The target was the small ribosomal subunit protein bS20 from Myxococcia. Its site was a largely helical surface, rich in arginine and lysine and interspersed with hydrophobic side chains, and the binder was a nanobody of 117 residues. Every structure and every effect on binding reported here came from computation, not experiment.

Target sequence: MANHKSALKRNRQNIKRREANRVLRSGMRTQLKKAREEIQKGGADWKEGEVKAAVRSLAAMAQKGILKRTTASRRISRLMKAANAS

Starting nanobody sequence: QVQLVESGGGLVQSGDSLRLSCTASGRISDFFGMGWYRQAPGKRRELVADIILGGFTHYADSVKGRFTISRDNTKDTVYLQMNSLKPEDTAVYYCNAESLDDDDDYWGKGTQVTVSS

A model of the two together, with the target as the first chain:
């Protein structure tokens, strides 16, 4: 039946989208953990190194719709403040 | 899927201290940040204190110098040490955690703090 075939297609597309988003979130999680370690060492600069990479990752996730833009912007700001205070 | 359980609230007198605890069912090193919010009757919920990546802390002006946030990653717990309590600190205190890699926020059910004059 046409509804059954459409439901199967939607299920396969949903699985593919979930997996792609999981990969992207895993990469962002890793990058944020590296930025945390750099900040904890002190002397971090948000314009380079792991903090810069984390800022770029947060911005990219907002552009892809994985994070709300307001959430990404707030986290970027707080991450930069933490780096400057280190 | 992450649960936050607050404890340590109660009824105290002005000038007393209390220590709030918030234990997570997951690893707190996996959060972007954790913090405490409070809501008094008829008022908006407000941030009291938080701690984010790298240990950076932030406090509301009304509690600076009196409250201290800390965490123990081995117990997956965040603490709020509240000293020199005032009647205006009376509120329900909520633990909050921000997910590291998405928009998910987790909230505890809250713990009542009541400070009598």
């Amino acid at each position: 039946m046409a509804n059954h075939k459409s439901a199967l297609k939607r299920n396969r597309q949903n699985i593919k989208r979930r997996e792609a988003n999981r990969v992207l979130r895993s990469g962002m999680r890793t990058q944020l953990k590296k930025a945390r370690e750099e900040i904890q060492k002190g002397g971090a600069d948000w314009k380079e190194g792991e903090v810069k990479a984390a800022v770029r990752s947060l911005a990219a996730m907002a552009q892809k719709g994985i994070l709300k833009r307001t959430t990404a912007s707030r986290r970027i700001s707080r991450l930069m403040k933490a780096a400057n205070a280190s | 899927q992450v649960q936050l359980v607050e404890s340590g609230g109660g009824l105290v007198q002005s000038g007393d201290s209390l220590r709030l605890s918030c234990t997570a069912s997951g690893r707190i090193s996996d959060f972007f940040g954790m913090g405490w919010y409070r809501q008094a009757p008829g008022k908006r919920r407000e941030l009291v204190a938080d701690i984010i990546l790298g240990g950076f802390t932030h406090y509301a002006d009304s509690v600076k110098g009196r409250f201290t946030i800390s965490r123990d990653n081995t117990k997956d717990t965040v603490y709020l040490q509240m000293n020199s309590l005032k009647p205006e600190d009376t509120a329900v205190y909520y633990c909050n955690a921000e997910s590291l890699d998405d928009d998910d926020d987790y909230w505890g059910k809250g713990t009542q703090v009541t400070v009598s004059s």

Residues were numbered sequentially along each chain, not by an antibody convention. At the outset, the binder's D30, D50, E98 and D101 formed salt bridges with basic target residues, while its F32, I52, L53, F56 and L100 lay against the helices. Each round mutated the best design so far, the incumbent, and was compared with it.

The first round paired M34L in CDR1 with D102G in CDR3, and the modeled complex suggested that binding was essentially unchanged. Position 34 had no lasting contact in either form. G102 only grazed the target, giving up the backbone hydrogen bond from D102 to target R75, but the binder's L100 acquired such a bond. Some salt bridges elsewhere lapsed, and the starting design remained the incumbent.

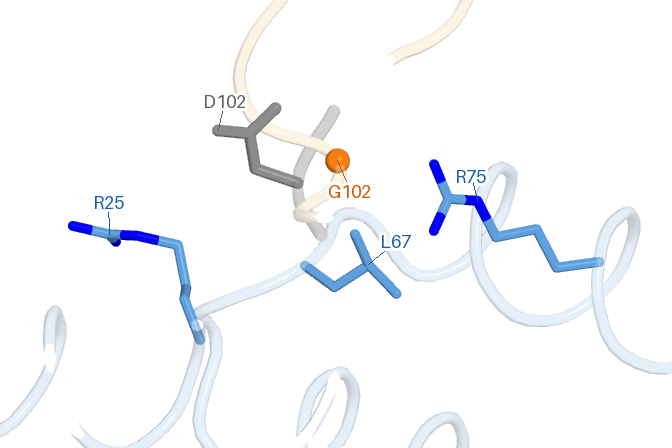
D102G beside target R25, L67 and R75, with the old side chain in gray, the new one in orange and target residues in blue. These views use one predicted model apiece and draw its polar contacts as dashes; the discussion ignores those that don't recur across predictions.

Next, I52P in CDR2 and D101N in CDR3 made for a worse predicted binder. I52 had rested against target R78, and D101 had formed a salt bridge with target R29. The variant could not be placed reliably, so its contacts were unknown. Either proline's constraint on the backbone or the lost charge could have been responsible.

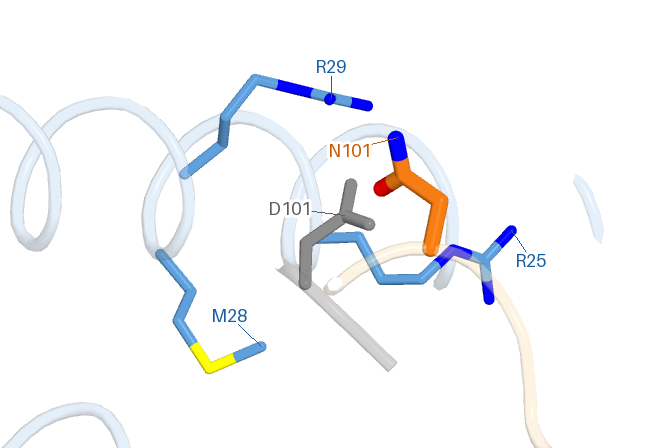
D101N near target R25, M28 and R29, with the variant laid onto the earlier design's pose.

With H58D in CDR2, the binder likely ranked above the incumbent. The histidine had made no persistent contact, whereas the aspartate formed a salt bridge with target K81, and the binder's L53 also reached target L32. An idle position had apparently been put to use by matching a nearby positive charge. H58D was carried forward.

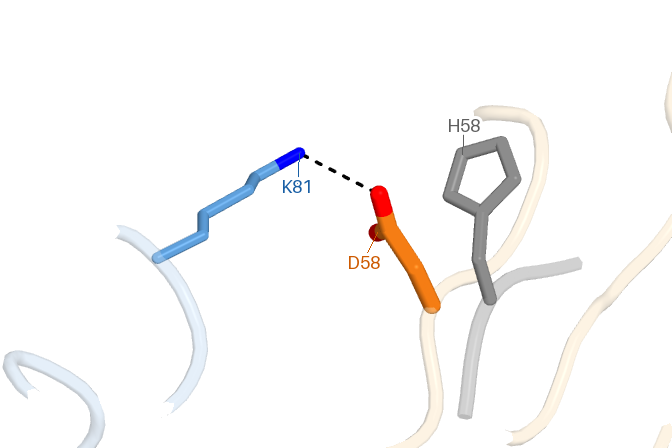
H58D beside target K81.

Predicted binding after D58Y and E98K was far weaker. D58 had paired with target K81, and E98 in CDR3 with target R74, R75 and R78. No dependable pose emerged. Removing both acids and setting a lysine among arginines plausibly turned attraction into repulsion, although the two effects could not be separated.

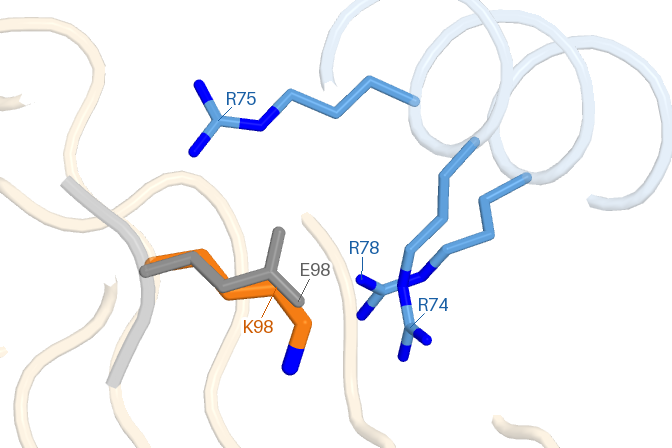
E98K near target R74, R75 and R78, with the variant laid onto the earlier design's pose.

The fifth round combined M34L, D102G and D103S, and modeled binding moved upward. L34 again stayed clear of the target and G102 scarcely met it. In CDR3, S103 gave up the contacts that D103 had made with target L67, K68 and T71. Elsewhere, however, the binder's F32 gained target L32 and its F56 gained target R36 and Q40, so releasing CDR3 may have let the aromatic residues settle more fully. All three mutations entered the incumbent.

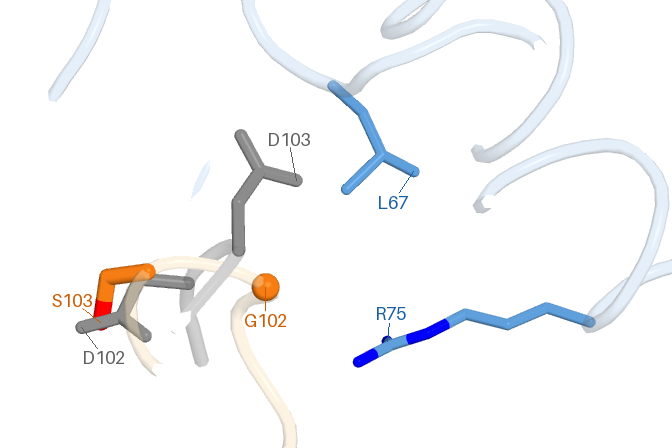
D103S and D102G near target L67 and R75, with the old binder laid onto the new pose.

After D30E, F56Y and E98H, computed binding was worse than that of the incumbent. The binder adopted a different pose, in which E30 lost the salt bridges from D30 to target R29 and K33. Y56 lay against target K81 instead of the broad patch under F56, and H98 offered a hydrogen bond to target R78 in place of salt bridges to R74 and R75. No single mutation could be blamed.

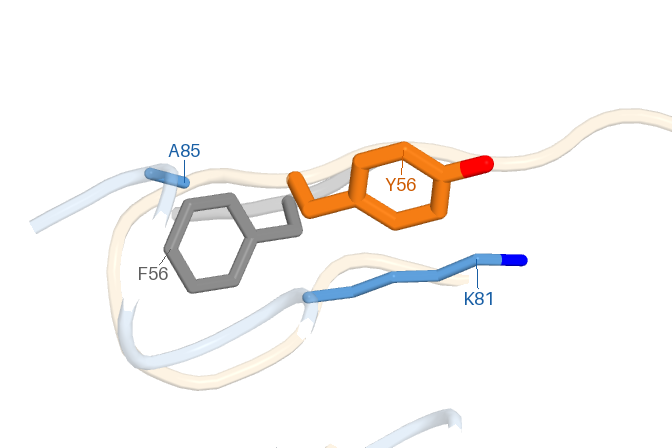
F56Y near target K81 and A85, with the old binder laid onto the new pose.

The model suggested that L53I with D101S loosened binding greatly. In CDR2, I53 kept the leucine's contact with target R36 and added L32 and L79, but the binder's F56 withdrew from target R36, I39 and Q40. S101 only brushed its surroundings, including target R25, against which D101 had rested. The extra contacts at position 53 evidently did not compensate.

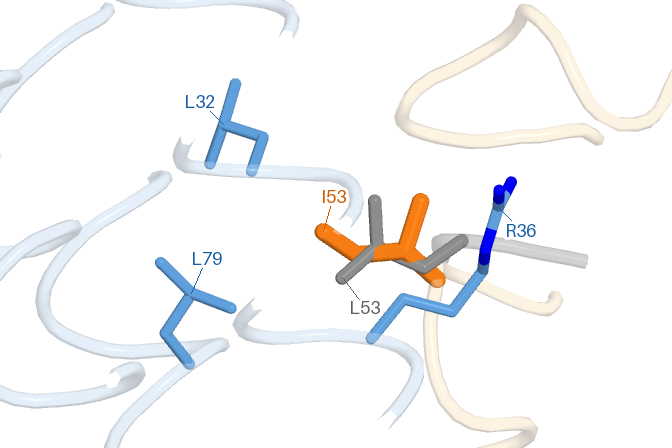
L53I among target L32, R36 and L79.

On its own, D101N made for a far worse predicted binder. Asparagine lay against target R25 just as aspartate had, while the binder's F56 and E98 lost some packing. Since the two side chains are nearly the same shape, the likeliest cause was the loss of negative charge near target R25 and R29, even though the incumbent showed no steady salt bridge there.

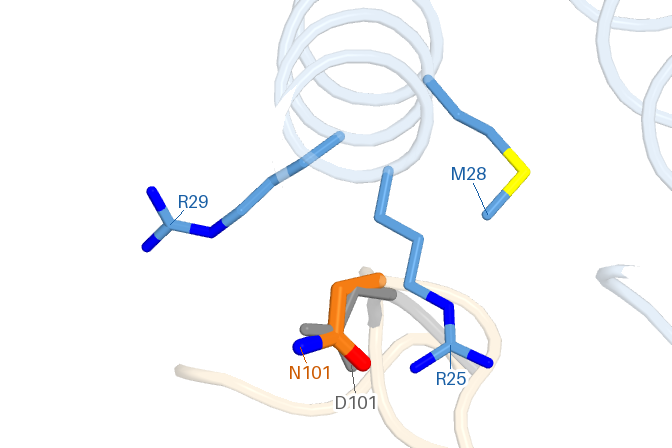
D101N beside target R25, M28 and R29.

With S103D, a return to the starting residue, the binder likely fell below the incumbent. Unlike the disengaged serine, aspartate met target L67 and K68 and hydrogen-bonded to the K68 backbone and T71. Meanwhile, the binder's F56 lost target R36 and Q40 and its backbone bond to R78. This isolated a benefit of serine in that background and suggested that anchoring aspartate here came at the expense of CDR2.

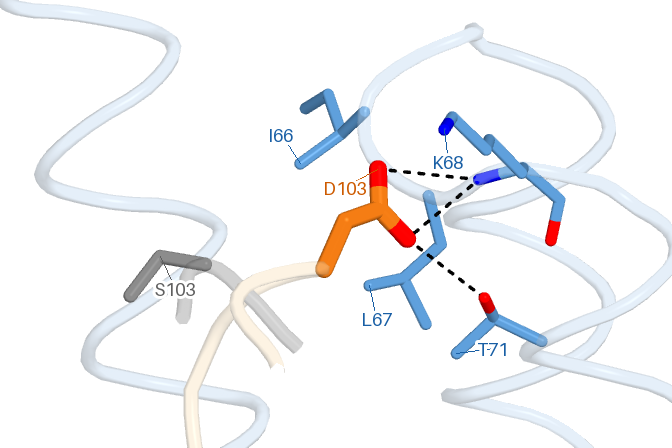
S103D near target I66, L67, K68 and T71, with the old binder laid onto the new pose.

In the tenth round, binding after L100N was predicted to be much weaker. This CDR3 leucine had nestled against target R29, L32 and K33, with its backbone bonded to R75. Asparagine made only glancing contacts, and the binder's F56 also lost part of its footing. A polar amide was probably a poor match for a surface formed by a leucine and the aliphatic stems of basic residues.

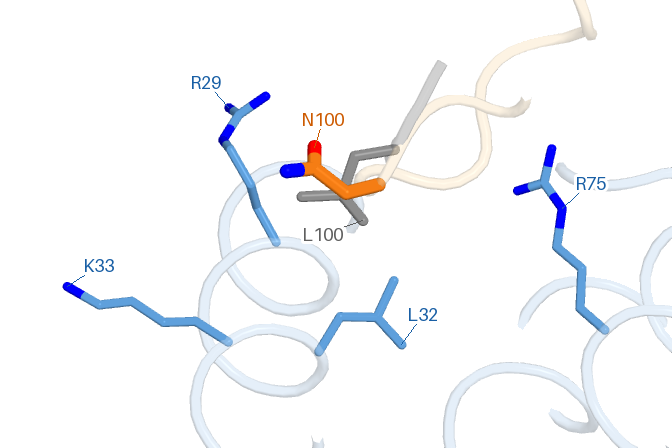
L100N beside target R29, L32, K33 and R75.

Modeled binding moved sharply downward after D58Y and D101L. Y58 scarcely reached target K81, the aspartate's salt-bridge partner. L101 lay against target R25 and M61, while the neighboring L100 lost target K33. Added hydrophobic contact seemingly could not replace the two negative charges.

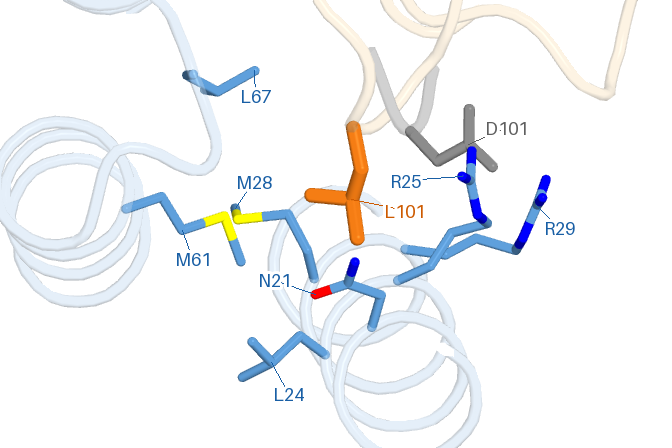
D101L among target N21, L24, R25, M28, R29, M61 and L67.

Following F32L, F56Y and L100I, computed binding was far worse than the incumbent's. The original residues, one in each CDR, had together covered much of the site, including target L32, R36, I39, R75 and A82. The variant had no trustworthy pose, so contacts could not explain the result, but chemically conservative mutations were not harmless in combination.

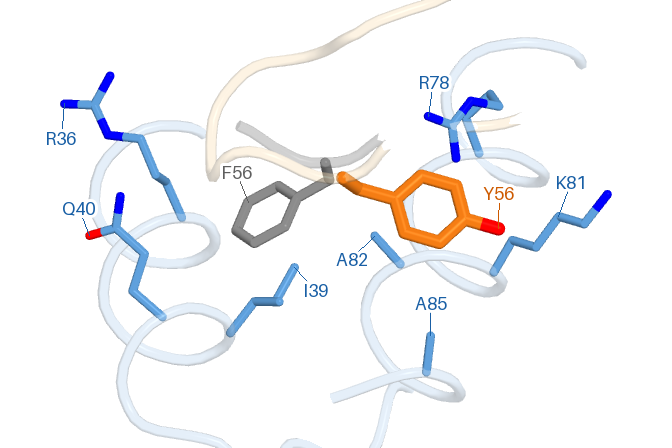
F56Y near target R36, I39, Q40, R78, K81, A82 and A85, with the variant laid onto the earlier design's pose.

The modeled complex indicated that F32G with D50S loosened binding substantially. Glycine removed the CDR1 ring that had lain against target L32 and R75, leaving only a faint contact with R75. In CDR2, S50 reduced a salt bridge with target R78 to a hydrogen bond. The binder took up a different pose, perhaps because it had lost both bulk and charge.

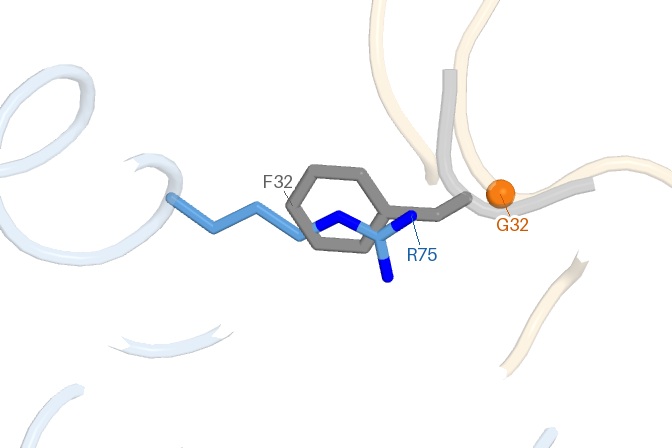
F32G near target R75, with the old binder laid onto the new pose.

Together, D58Y, S99D and G102K made for a poorer predicted binder. Y58 lay against target R78 and K81 but could not form the salt bridge. D99 kept the serine's backbone bond to target R75 without gaining an ion pair, and K102 added a backbone bond to the same arginine while bringing positive charge to a basic surface. The binder's L100 also lost target L32 and K33.

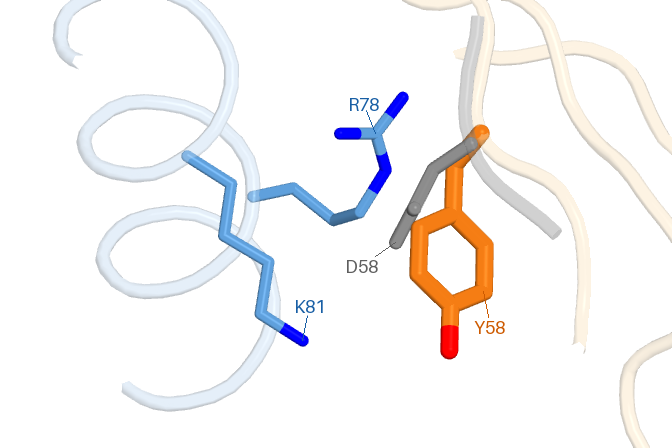
D58Y beside target R78 and K81.

With F56V alone, the binder likely ranked below the incumbent. Phenylalanine had spanned target R36, I39, Q40 and A82, with a backbone bond to R78, and valine retained only A82. The smaller side chain appeared too short to cover this patch.

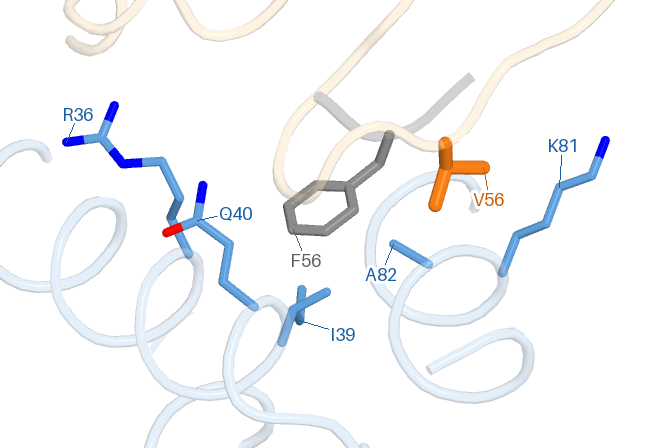
F56V near target R36, I39, Q40, K81 and A82.

Predicted binding after F56L was weaker. Leucine preserved all the phenylalanine's contacts, so those did not explain the outcome. The binder's L100 did lose target L32 and K33, suggesting that the shape of residue 56 might influence the fit across the interface.

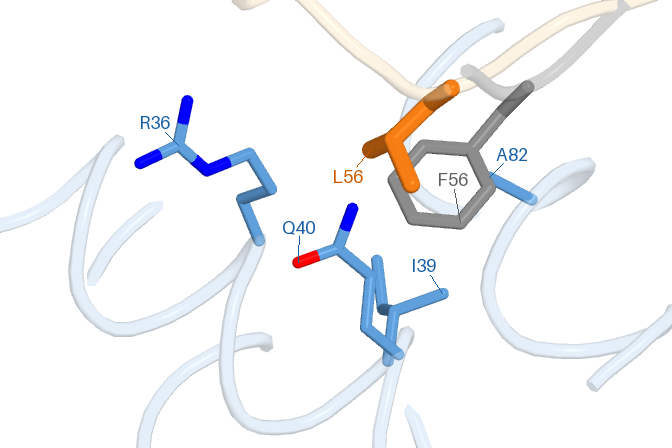
F56L beside target R36, I39, Q40 and A82.

After D50E and G102T, modeled binding moved upward. The longer E50 kept the salt bridge to target R78, and T102 made a backbone hydrogen bond to target R75, which glycine had only grazed. The pose shifted: the binder's framework Y37 bonded to target R74, and its F56 slid from target R36, I39 and Q40 toward K81 and A85. Neither mutation could be credited separately, and both were retained.

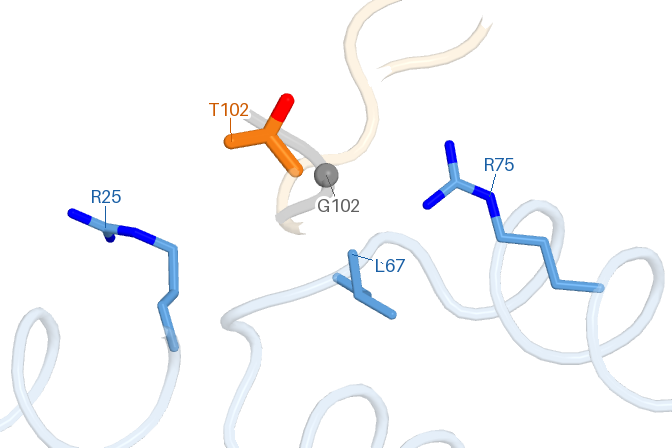
G102T beside target R25, L67 and R75.

With F32W and G33D in CDR1, computed binding was far worse than that of the incumbent. The binder's D33 made a salt bridge to target R78, which glycine had hardly touched. However, W32 traded target R75 and R78 for R36 while keeping L32, and the binder's D30, Y37 and L53 all lost contacts. The added bulk may have disturbed a fit that a new ion pair could not rescue.

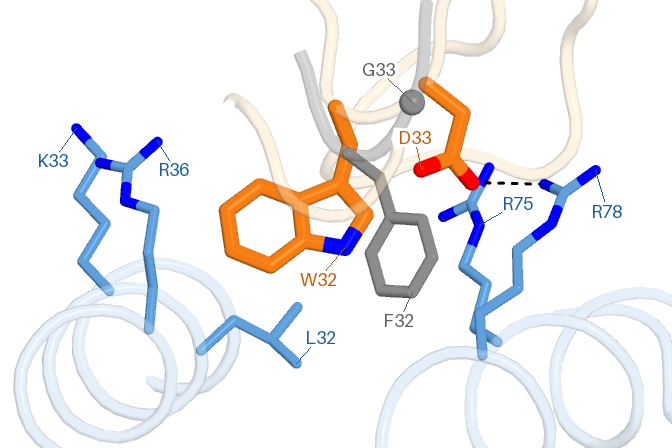
F32W and G33D among target L32, K33, R36, R75 and R78.

The best design overall was therefore that of the seventeenth round, which differed from the start by M34L, D50E, H58D, D102T and D103S. It was predicted to bind far better than the starting nanobody, with moderate confidence in the modeled interface.

Final nanobody sequence: QVQLVESGGGLVQSGDSLRLSCTASGRISDFFGLGWYRQAPGKRRELVAEIILGGFTDYADSVKGRFTISRDNTKDTVYLQMNSLKPEDTAVYYCNAESLDTSDDYWGKGTQVTVSS

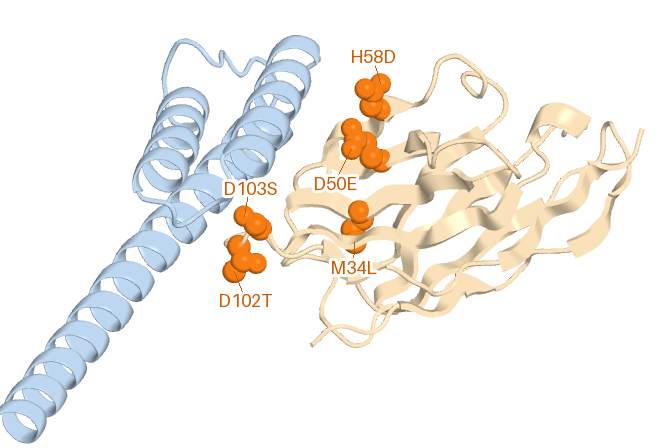
The final complex, with the target in pale blue, the binder in pale orange and the side chains that differ from the start as orange spheres.

For this target, the predictions favored acids facing the basic side chains, together with well-fitted hydrophobic residues. In the final model, the binder's D30 and D101 paired with target R29, E50 with R78, D58 with K81, and E98 with R74 and R78. Single mutations supported aspartate at binder positions 58 and 101, leucine at 100 against target R29, L32 and K33, and phenylalanine at 56 near target A82. The binder's F32 also appeared worth keeping, although it was only ever changed alongside other residues. Small polar residues suited the end of CDR3, where T102 bonded to target R75 through its backbone and S103 ultimately met target K68 and T71.

The predictions disfavored neutralizing or reversing the interface acids, making position 100 polar and shrinking position 56. They also argued against adding acid indiscriminately: aspartate at 103, and at 33 alongside W32, gained local contacts yet lowered predicted binding as contacts elsewhere were lost.